# Mutating a nanobody against a rotifer ankyrin repeat and kinase protein

The target is ankyrin repeat and kinase domain-containing 1-like, from the rotifer Brachionus. The sequence used here may be a single domain of it.

Target sequence: MDNLKKNIIRHNRSRGDIRISSSSSYLLLNQDKKNESYKNEIQQFIKDIEDSSKYDCEAWSKYQSTELGDDLKLKIREYVLSHNGFSLLHLAAKNCRKNFCQFLIKDAKIDKDVTCKIKSTPLHTLIKTNVFIKKDYLNHDDQILKKKICEFKETFDIFIKNNADVNYQDENGNSCLHYAVAKANFVAVSLLINVSGISLNISKIY

The binder is a 113-residue nanobody, and it starts as: DVQLQASGGGSVQAGGSLRLSCVASQNVSRFFLLGWYRQVPGSQRERVALITFTSITYAGSVEGRFTISRDNAKNSIYLQMNNLKPEDSAVYYCRAFLFTDYWGQGTQVTVSS

A model of the two together, with the target as the first chain:
């Protein structure tokens, strides 16, 4: 009993101290319940983004018929991983989640070029994380390789259709094309060189 | 968009050789996957040989007997088939993948005992 009330009061003090009256305590408890509920929903959203056992259409299926409330969308928009500064859009791009990326940009209103702690955009994370090299396919399963390449392209296309800045430079001065070339990411290079306005200056910034 | 034309099939005695060719309407160096598949009536199409980026793989039943290669200058891929067996009889299809699958029309290989 007292620990819960102390935690509520302590948490609210760190957010711009408000002296709690009896009428204000119901409002603070209601907001704390909403925050806990949104914590579970955001954690489930992250788990669905990261579930490598499911393709994007399967992971997204539970959200297709569900209208998320504006409060939850705002919490989704504001969410940032503390250790690297990733938005949920970075995380969705990293995992080739085209439907999640579309929702996060269009409905949750996350900036398609939002930056993390190292100034990487979600498009940077898509390309840096999804490198297609021969060791990934030693089991000779070309259908898995094809599906991964298709999901990568579909996710890439979401960012292009939403006018993401393909020339954006992170804190090292590197664009997505710099990383695609440096990592010999043939699939990413094939997509990037066909984007209107792509800068082909692949020299590293010193 | 991409068209593939397969050729080089025919009839041969067991132990013989054939070379299949597939000409692409675009540079074969663009494709992420290039390969040969085969199908007998009533069965699913099965992989014979595949080039994935720089790696080459074969079905176990043809390893050591078949060789896939490509010639970027001629926009072609080939399947050299040596020591043919009657169970190699099938329609052979070439495949190219660049975000979408493209298939050749097939070429018949018949190996008689």
């Amino acid at each position: 009993m007292d620990n819960l009330k102390k935690n509520i009061i302590r948490h609210n003090r760190s957010r711009g101290d408000i002296r709690i009256s009896s009428s204000s305590s119901y409002l603070l408890l209601n907001q704390d319940k909403k925050n806990e509920s949104y914590k579970n929903e955001i954690q489930q959203f992250i788990k669905d983004i990261e579930d490598s056992s499911k393709y994007d259409c399967e992971a997204w299926s539970k959200y297709q018929s569900t209208e998320l409330g504006d409060d939850l969308k705002l919490k989704i928009r504001e969410y940032v991983l503390s250790h690297n500064g990733f938005s949920l859009l970075h995380l969705a791009a990293k995992n080739c989640r085209k439907n999640f990326c579309q929702f996060l940009i269009k409905d949750a209103k996350i900036d398609k070029d939002v930056t993390c702690k190292i100034k990487s955009t979600p498009l940077h994370t898509l390309i840096k994380t999804n490198v297609f090299i021969k060791k990934d396919y030693l089991n000779h399963d070309d259908q898995i390789l094809k599906k991964k390449i298709c999901e990568f392209k579909e996710t890439f296309d979401i960012f292009i259709k939403n006018n993401a800045d393909v020339n954006y430079q992170d804190e090292n001065g590197n664009s997505c094309l710099h990383y695609a070339v440096a990592k010999a990411n043939f699939v990413a290079v094939s997509l990037l060189i066909n984007v209107s306005g792509i800068s082909l200056n692949i020299s590293k910034i010193y | 968009d991409v068209q593939l034309q397969a050729s080089g099939g025919g009839s041969v005695q067991a132990g013989g050789s054939l070379r299949l060719s597939c000409v692409a309407s675009q540079n074969v160096s663009r494709f992420f996957l290039l390969g040969w598949y085969r199908q007998v009536p009533g069965s699913q199409r099965e992989r014979v040989a595949l080039i994935t980026f720089t790696s080459i793989t074969y079905a176990g039943s043809v390893e050591g007997r078949f060789t896939i290669s490509r010639d970027n200058a001629k926009n072609s891929i080939y399947l050299q088939m040596n020591n043919l067996k009657p169970e190699d009889s099938a329609v052979y299809y070439c495949r190219a993948f660049l975000f979408t699958d493209y298939w050749g029309q097939g070429t018949q290989v018949t190996v008689s005992s």

The site is mostly helical, with a few loop residues such as F132 and I133. It mixes nonpolar side chains (L138, L145, I149, F186, V187, L191) with charged ones (D142, K146, K153). Numbering runs sequentially along each chain and follows no antibody scheme.

All the structures and binding effects here are computed, and none has been measured. A script picks the mutations, always in the binder, and each design is built on the running best and compared with it.

Design 1 combines T54E and T57S in CDR2 with D101W in CDR3. T54 grazes the target's K134, T57 has no steady contact, and D101 forms a salt bridge with the target's K146. The predicted verdict is detrimental, and the mutations are dropped. The variant cannot be placed reliably on the target. Trading a charge partner for a bulky tryptophan is a plausible cause, though none of the mutations is tested alone.

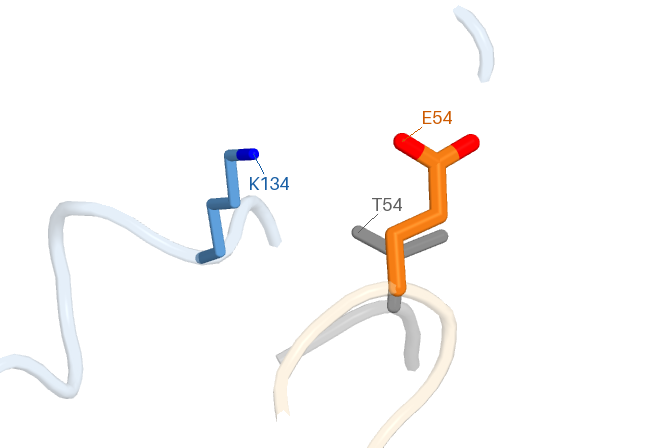
T54E near the target's K134, with the variant laid onto the earlier pose; in close-ups the old side chain is gray, the new one orange and target residues blue. Only one of the repeated predictions is pictured each time, with dashes for its possible hydrogen bonds; the text goes by what most predictions agree on, which may be fewer bonds.

Design 2 makes R30F and F32Y in CDR1 and F97L in CDR3. R30 brushes the target's F186, F32 rests on I149, F186, V187 and S190, and F97 lies against K146, I149 and C150. There is reason to expect weaker binding, so the starting design stays. No dependable pose emerges. Altering both rings that meet I149 may disturb the nonpolar packing, but the blame cannot be divided.

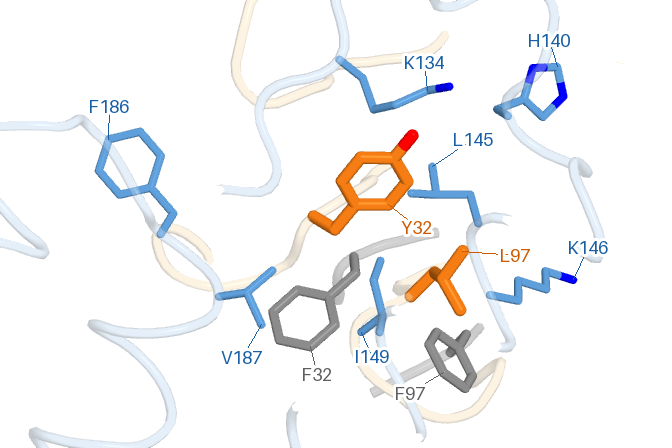
F32Y and F97L, with target residues including L145, K146, I149, F186 and V187.

Design 3 makes S55R in CDR2, where the serine only just reaches the target's K134. Predicted affinity rises greatly, and this becomes the running best. R55 lies against the target's L138, and the binder's F53 now touches that leucine too. Arginine has a long nonpolar stem beneath its charge, which probably lets it cover a surface that serine is too short to reach.

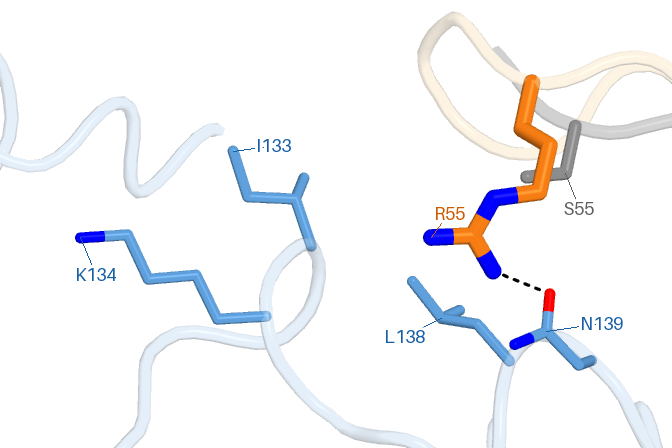
S55R, with the target's I133, K134, L138 and N139.

Design 4 makes L98F in CDR3, where the leucine skims the target's S190. The computed verdict is beneficial, and F98 is carried forward. The ring sits more fully against S190. That is a small change at the interface, and it may not be what explains the gain.

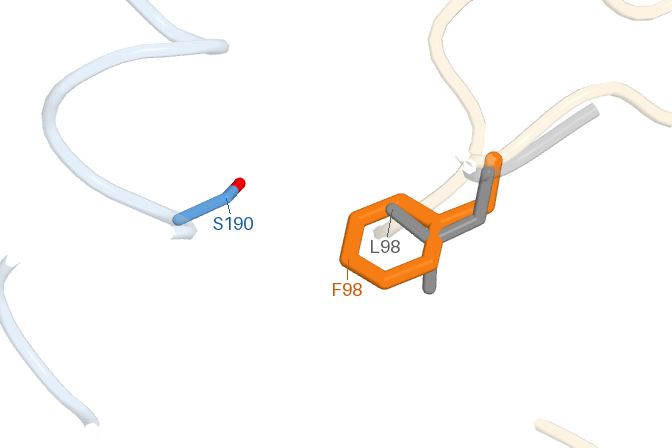
L98F beside the target's S190.

Design 5 makes L34I at a CDR1 position with no lasting target contact. Binding is expected to be neither stronger nor weaker, and L34 stays. The isoleucine does not engage the target either, so the binder seems to tolerate this exchange of similar side chains.

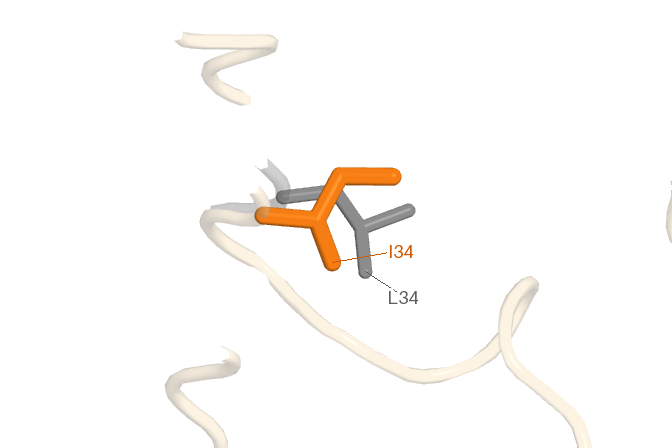
L34I, with no target residue close enough to be drawn.

Design 6 makes F32Y alone. In the running best, F32 contacts the target's I149, V187 and S190. Modelled affinity falls, and F32 is kept. The tyrosine still meets I149 and V187, and it forms a hydrogen bond to S190. A hydroxyl has to shed water to enter an interface, and the new bond may not repay that cost in such nonpolar surroundings.

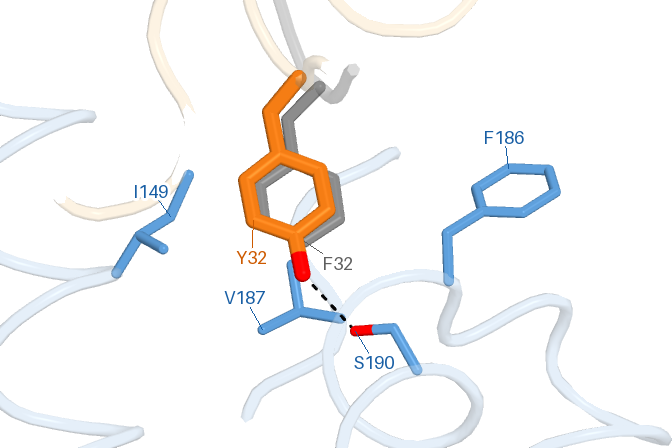
F32Y among the target's I149, F186, V187 and S190.

Design 7 combines F53L, R55H and F97Q. F53 nestles among the target's F132, I133, L138, F186 and V187. R55 lies along L138 and hydrogen-bonds to its backbone, while F97 meets K146 and I149. The predicted verdict is strongly detrimental, and nothing is kept. The nanobody moves to a different pose. L53 now touches the target's N174, H178, Y179 and A182 and makes a backbone hydrogen bond with Y206, which H55 grazes. Q97 contacts I118 and hydrogen-bonds to E171 and N172. Replacing these large side chains together probably leaves too little to hold the original site.

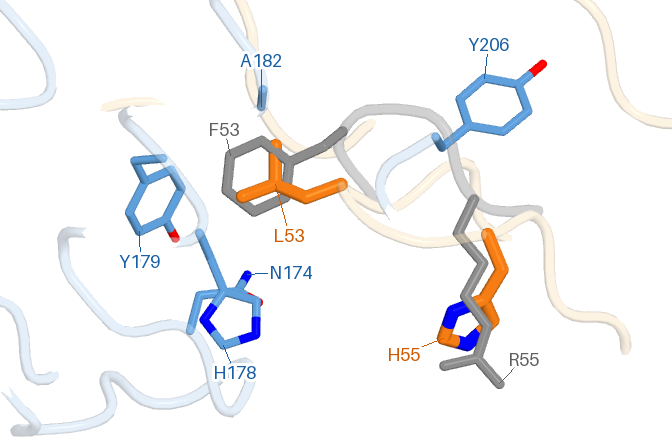
F53L and R55H, with the old binder laid onto the new pose near the target's N174, H178, Y179, A182 and Y206.

Design 8 combines T54D, T57K and R95N. T54 touches the target's F186, and T57 has no steady partner. R95, in CDR3, forms a salt bridge with the target's D142 but also sits near the like charge of K146. There is reason to expect stronger binding, and all three mutations join the running best. N95 hydrogen-bonds to K146, and the binder's L33 gains contact with that lysine. K57 hydrogen-bonds to the backbone of L138 as R55 loses its bond there, and D54 makes no lasting contact. Relieving the repulsion near K146 may outweigh the lost salt bridge, but the gain belongs to the set.

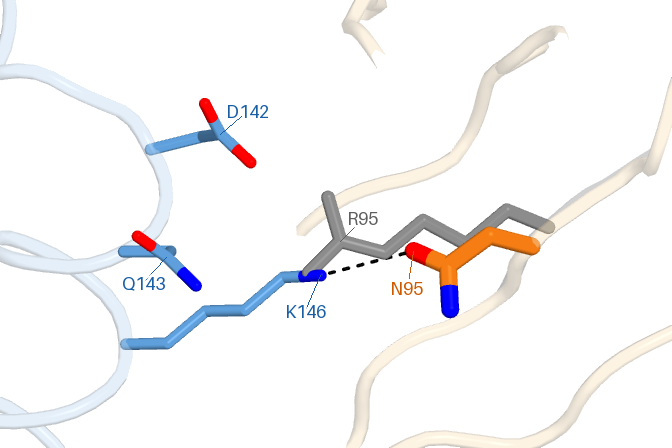
R95N, with the target's D142, Q143 and K146.

Design 9 combines L33R, K57I and F99D. L33 lies against the target's L145 and K146, and K57 bonds to the L138 backbone. F99, in CDR3, covers I149, K153, V187 and L191. Predicted affinity drops sharply, so the running best stands. The variant has no reliable placement. Putting charges where nonpolar side chains were packed is a likely cause, and R33 would also bring a positive charge close to K146.

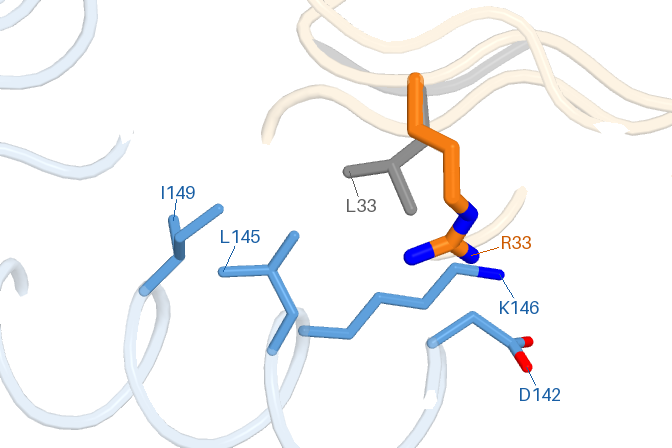
L33R, with the variant laid onto the earlier pose beside the target's D142, L145, K146 and I149.

Design 10 makes R55G, removing a side chain that rests on the target's L138. The computed verdict is detrimental, and R55 stays. Glycine makes no steady contact and may also loosen the loop. Together with design 3, this suggests that position 55 benefits from enough length to reach L138.

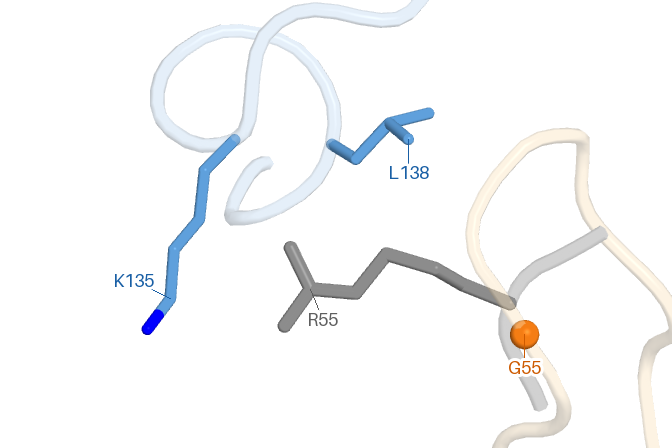
R55G, with the target's K135 and L138.

Design 11 makes F97M, replacing the ring that lies against the target's K146, I149 and C150. Binding is expected to be much weaker, and F97 is kept. Methionine reaches K146 and I149 but not C150, and the surrounding contacts shift. The binder's L33, L50 and T52 lose touch with K146, D142 and L138 respectively, while F32 picks up Y137 and F186, and T52 picks up Y137. The rigid ring may seat the nanobody in a way that a flexible nonpolar chain cannot.

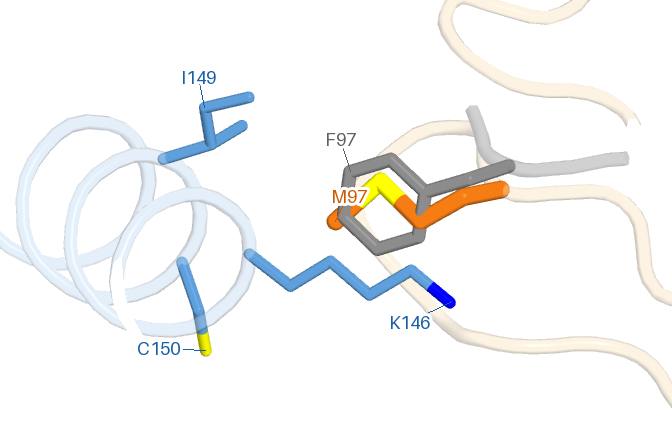
F97M against the target's K146, I149 and C150.

Design 12 makes F98A, where the phenylalanine leans on the target's S190. Modelled affinity roughly matches the running best, which keeps F98. Alanine has no steady contact, so the ring appears dispensable in this background. The contacts do not explain why it beats leucine in design 4 yet only ties with alanine here.

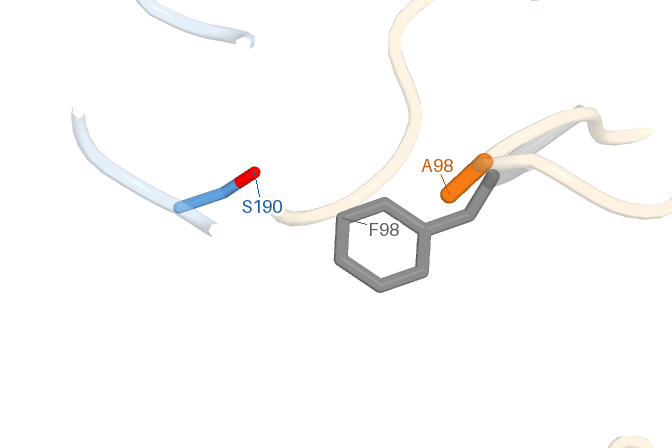
F98A beside the target's S190.

Design 13 combines F32Y, L33I and F99L. F32 meets the target's I149, V187 and S190, L33 meets L145 and K146, and F99 spans I149, K153, V187 and L191. The predicted verdict is strongly detrimental, and the set is dropped. Y32 again hydrogen-bonds to S190, and I33 keeps the leucine's partners. L99 holds only K153, and the binder's F53 loses L138. F32Y is unfavorable by itself, and the lost nonpolar packing at position 99 probably adds to the penalty.

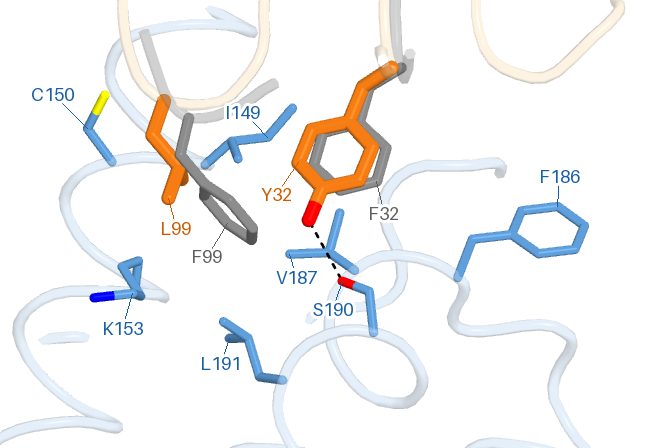
F99L and F32Y, with target residues including I149, K153, V187, S190 and L191.

Design 14 combines N95F, F97Y and D101E, all around the target's K146. N95 hydrogen-bonds to that lysine, F97 lies against it and against I149 and C150, and D101 touches it and forms a salt bridge. There is reason to expect far weaker binding, so none is carried forward. E101 preserves the salt bridge, but F95 only grazes K146. Y97 keeps K146 and I149 and bonds to the K146 backbone, yet loses C150, and the binder's T52 comes away from L138. A poorer fit around the lysine seems likely, though no one mutation can be singled out.

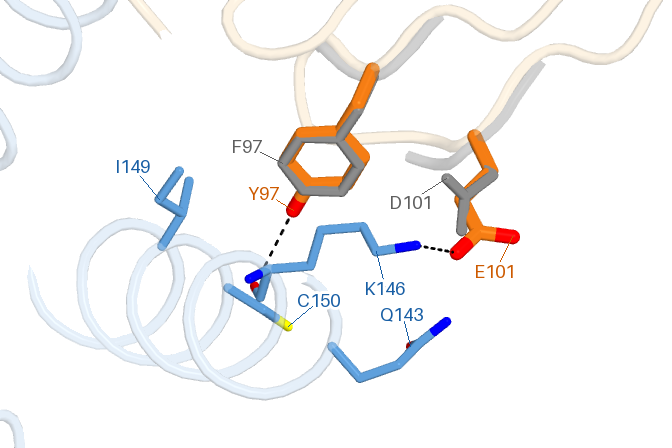
F97Y and D101E, with the target's Q143, K146, I149 and C150.

Design 15 combines T52A, K57T and F98S. T52, in CDR2, contacts the target's L138, K57 bonds to that residue's backbone, and F98 leans on S190. Predicted affinity is about level with the running best, which is unchanged. A52 just brushes L138, T57 and S98 have no steady partners, and the binder's L50 loses D142. Unless opposing effects cancel, these contacts contribute little, which suggests that design 8 does not owe its gain mainly to K57.

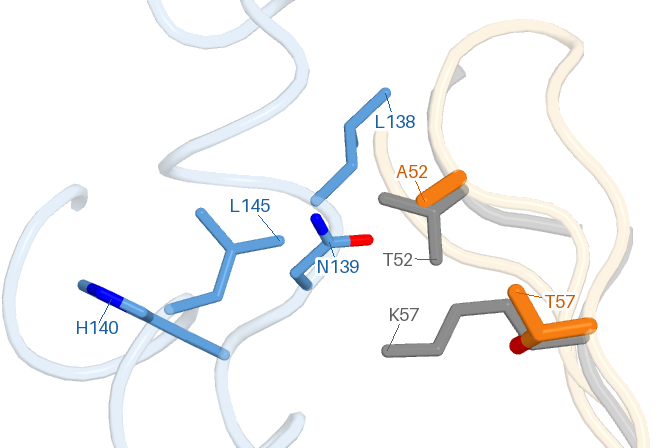
T52A and K57T, with the target's L138, N139, H140 and L145.

Design 16 makes F99N alone, replacing the ring that covers the target's I149, K153, V187 and L191. The computed verdict is strongly detrimental, and F99 stays. No trustworthy pose is found. A small polar amide is a poor match for this largely nonpolar patch, a reading that also fits the variants with aspartate or the smaller leucine here.

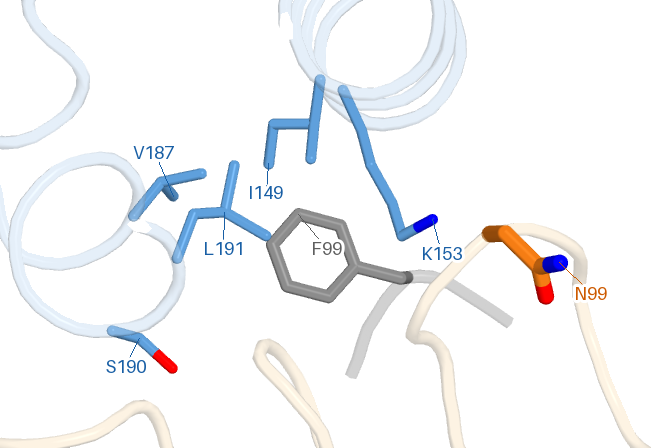
F99N, with the target's I149, K153, V187, S190 and L191.

Design 17 makes T52A alone, shortening a side chain that touches the target's L138. Binding is expected to stay about the same, and T52 remains. Alanine hardly reaches L138, while the neighboring F53 gains contact with the target's I149. As in design 15, the threonine seems to add little.

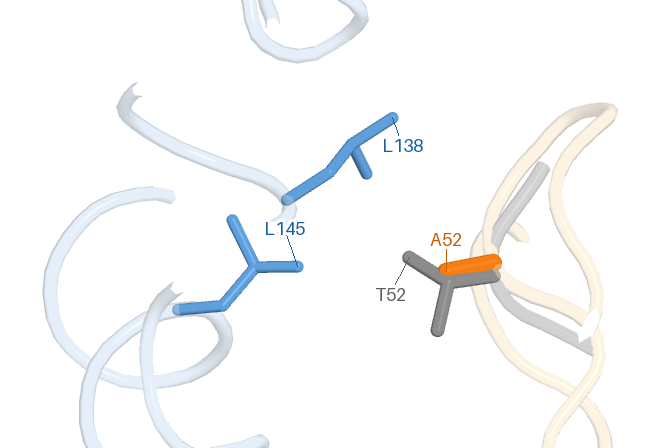
T52A near the target's L138 and L145.

Design 18 combines T52L, N95R and F98S. T52 touches the target's L138, N95 hydrogen-bonds to K146, and F98 rests on S190. Modelled affinity falls steeply, and the mutations are dropped. L52 reaches both L138 and L145, and S98 has no steady contact. R95 regains the D142 salt bridge along with its closeness to K146, while the binder's L33 and L50 lose K146 and D142 respectively. Since F98S is tolerated in design 15, the likelier causes are renewed repulsion at position 95, extra bulk at 52, or both.

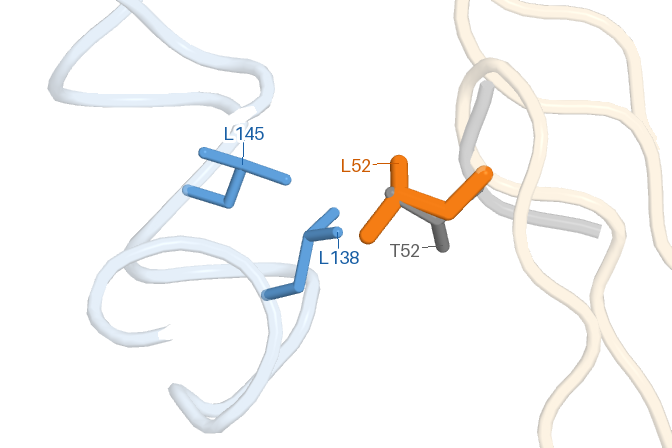
T52L against the target's L138 and L145.

The best design overall is design 8, which carries T54D, S55R, T57K, R95N and L98F. It is predicted to bind far better than the start, and its interface is modelled with confidence.

Final sequence: DVQLQASGGGSVQAGGSLRLSCVASQNVSRFFLLGWYRQVPGSQRERVALITFDRIKYAGSVEGRFTISRDNAKNSIYLQMNNLKPEDSAVYYCNAFFFTDYWGQGTQVTVSS

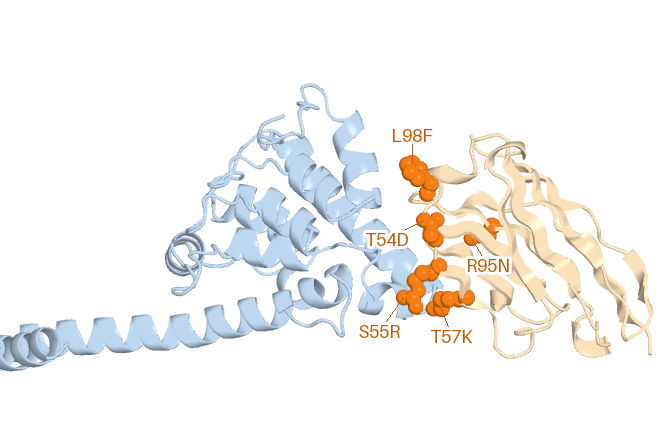
The final complex, with the target in pale blue, the binder in pale orange and the side chains that differ from the start as orange spheres.

What does this target want from a binder? Above all, the predictions favor phenylalanines over its nonpolar surface: F32 on I149 and V187, F97 on K146, I149 and C150, and F99 between I149, K153, V187 and L191. Each has a single mutation that lowers predicted affinity. F53 also looks central among the target's F132, I133, L138, F186 and V187, though it is never changed alone.

At the binder's position 55, the predictions favor a long side chain, arginine, that reaches the target's L138. Around the target's K146 they favor the neutral N95, the acidic D101 and the nonpolar L33, although that evidence comes only from combined mutations. Y37 and L50 meet the target's D142 but go untested. Positions 34, 52, 57 and 98 look more forgiving, at least toward the similar or smaller side chains tried.

The predictions argue against adding a hydroxyl at position 32, putting a flexible chain at 97, or using a smaller or polar residue at 99. More tentatively, they disfavor positive charge beside K146. A new hydrogen bond or salt bridge is not enough reason to keep a mutation, since several designs gain one and are still predicted to bind more weakly.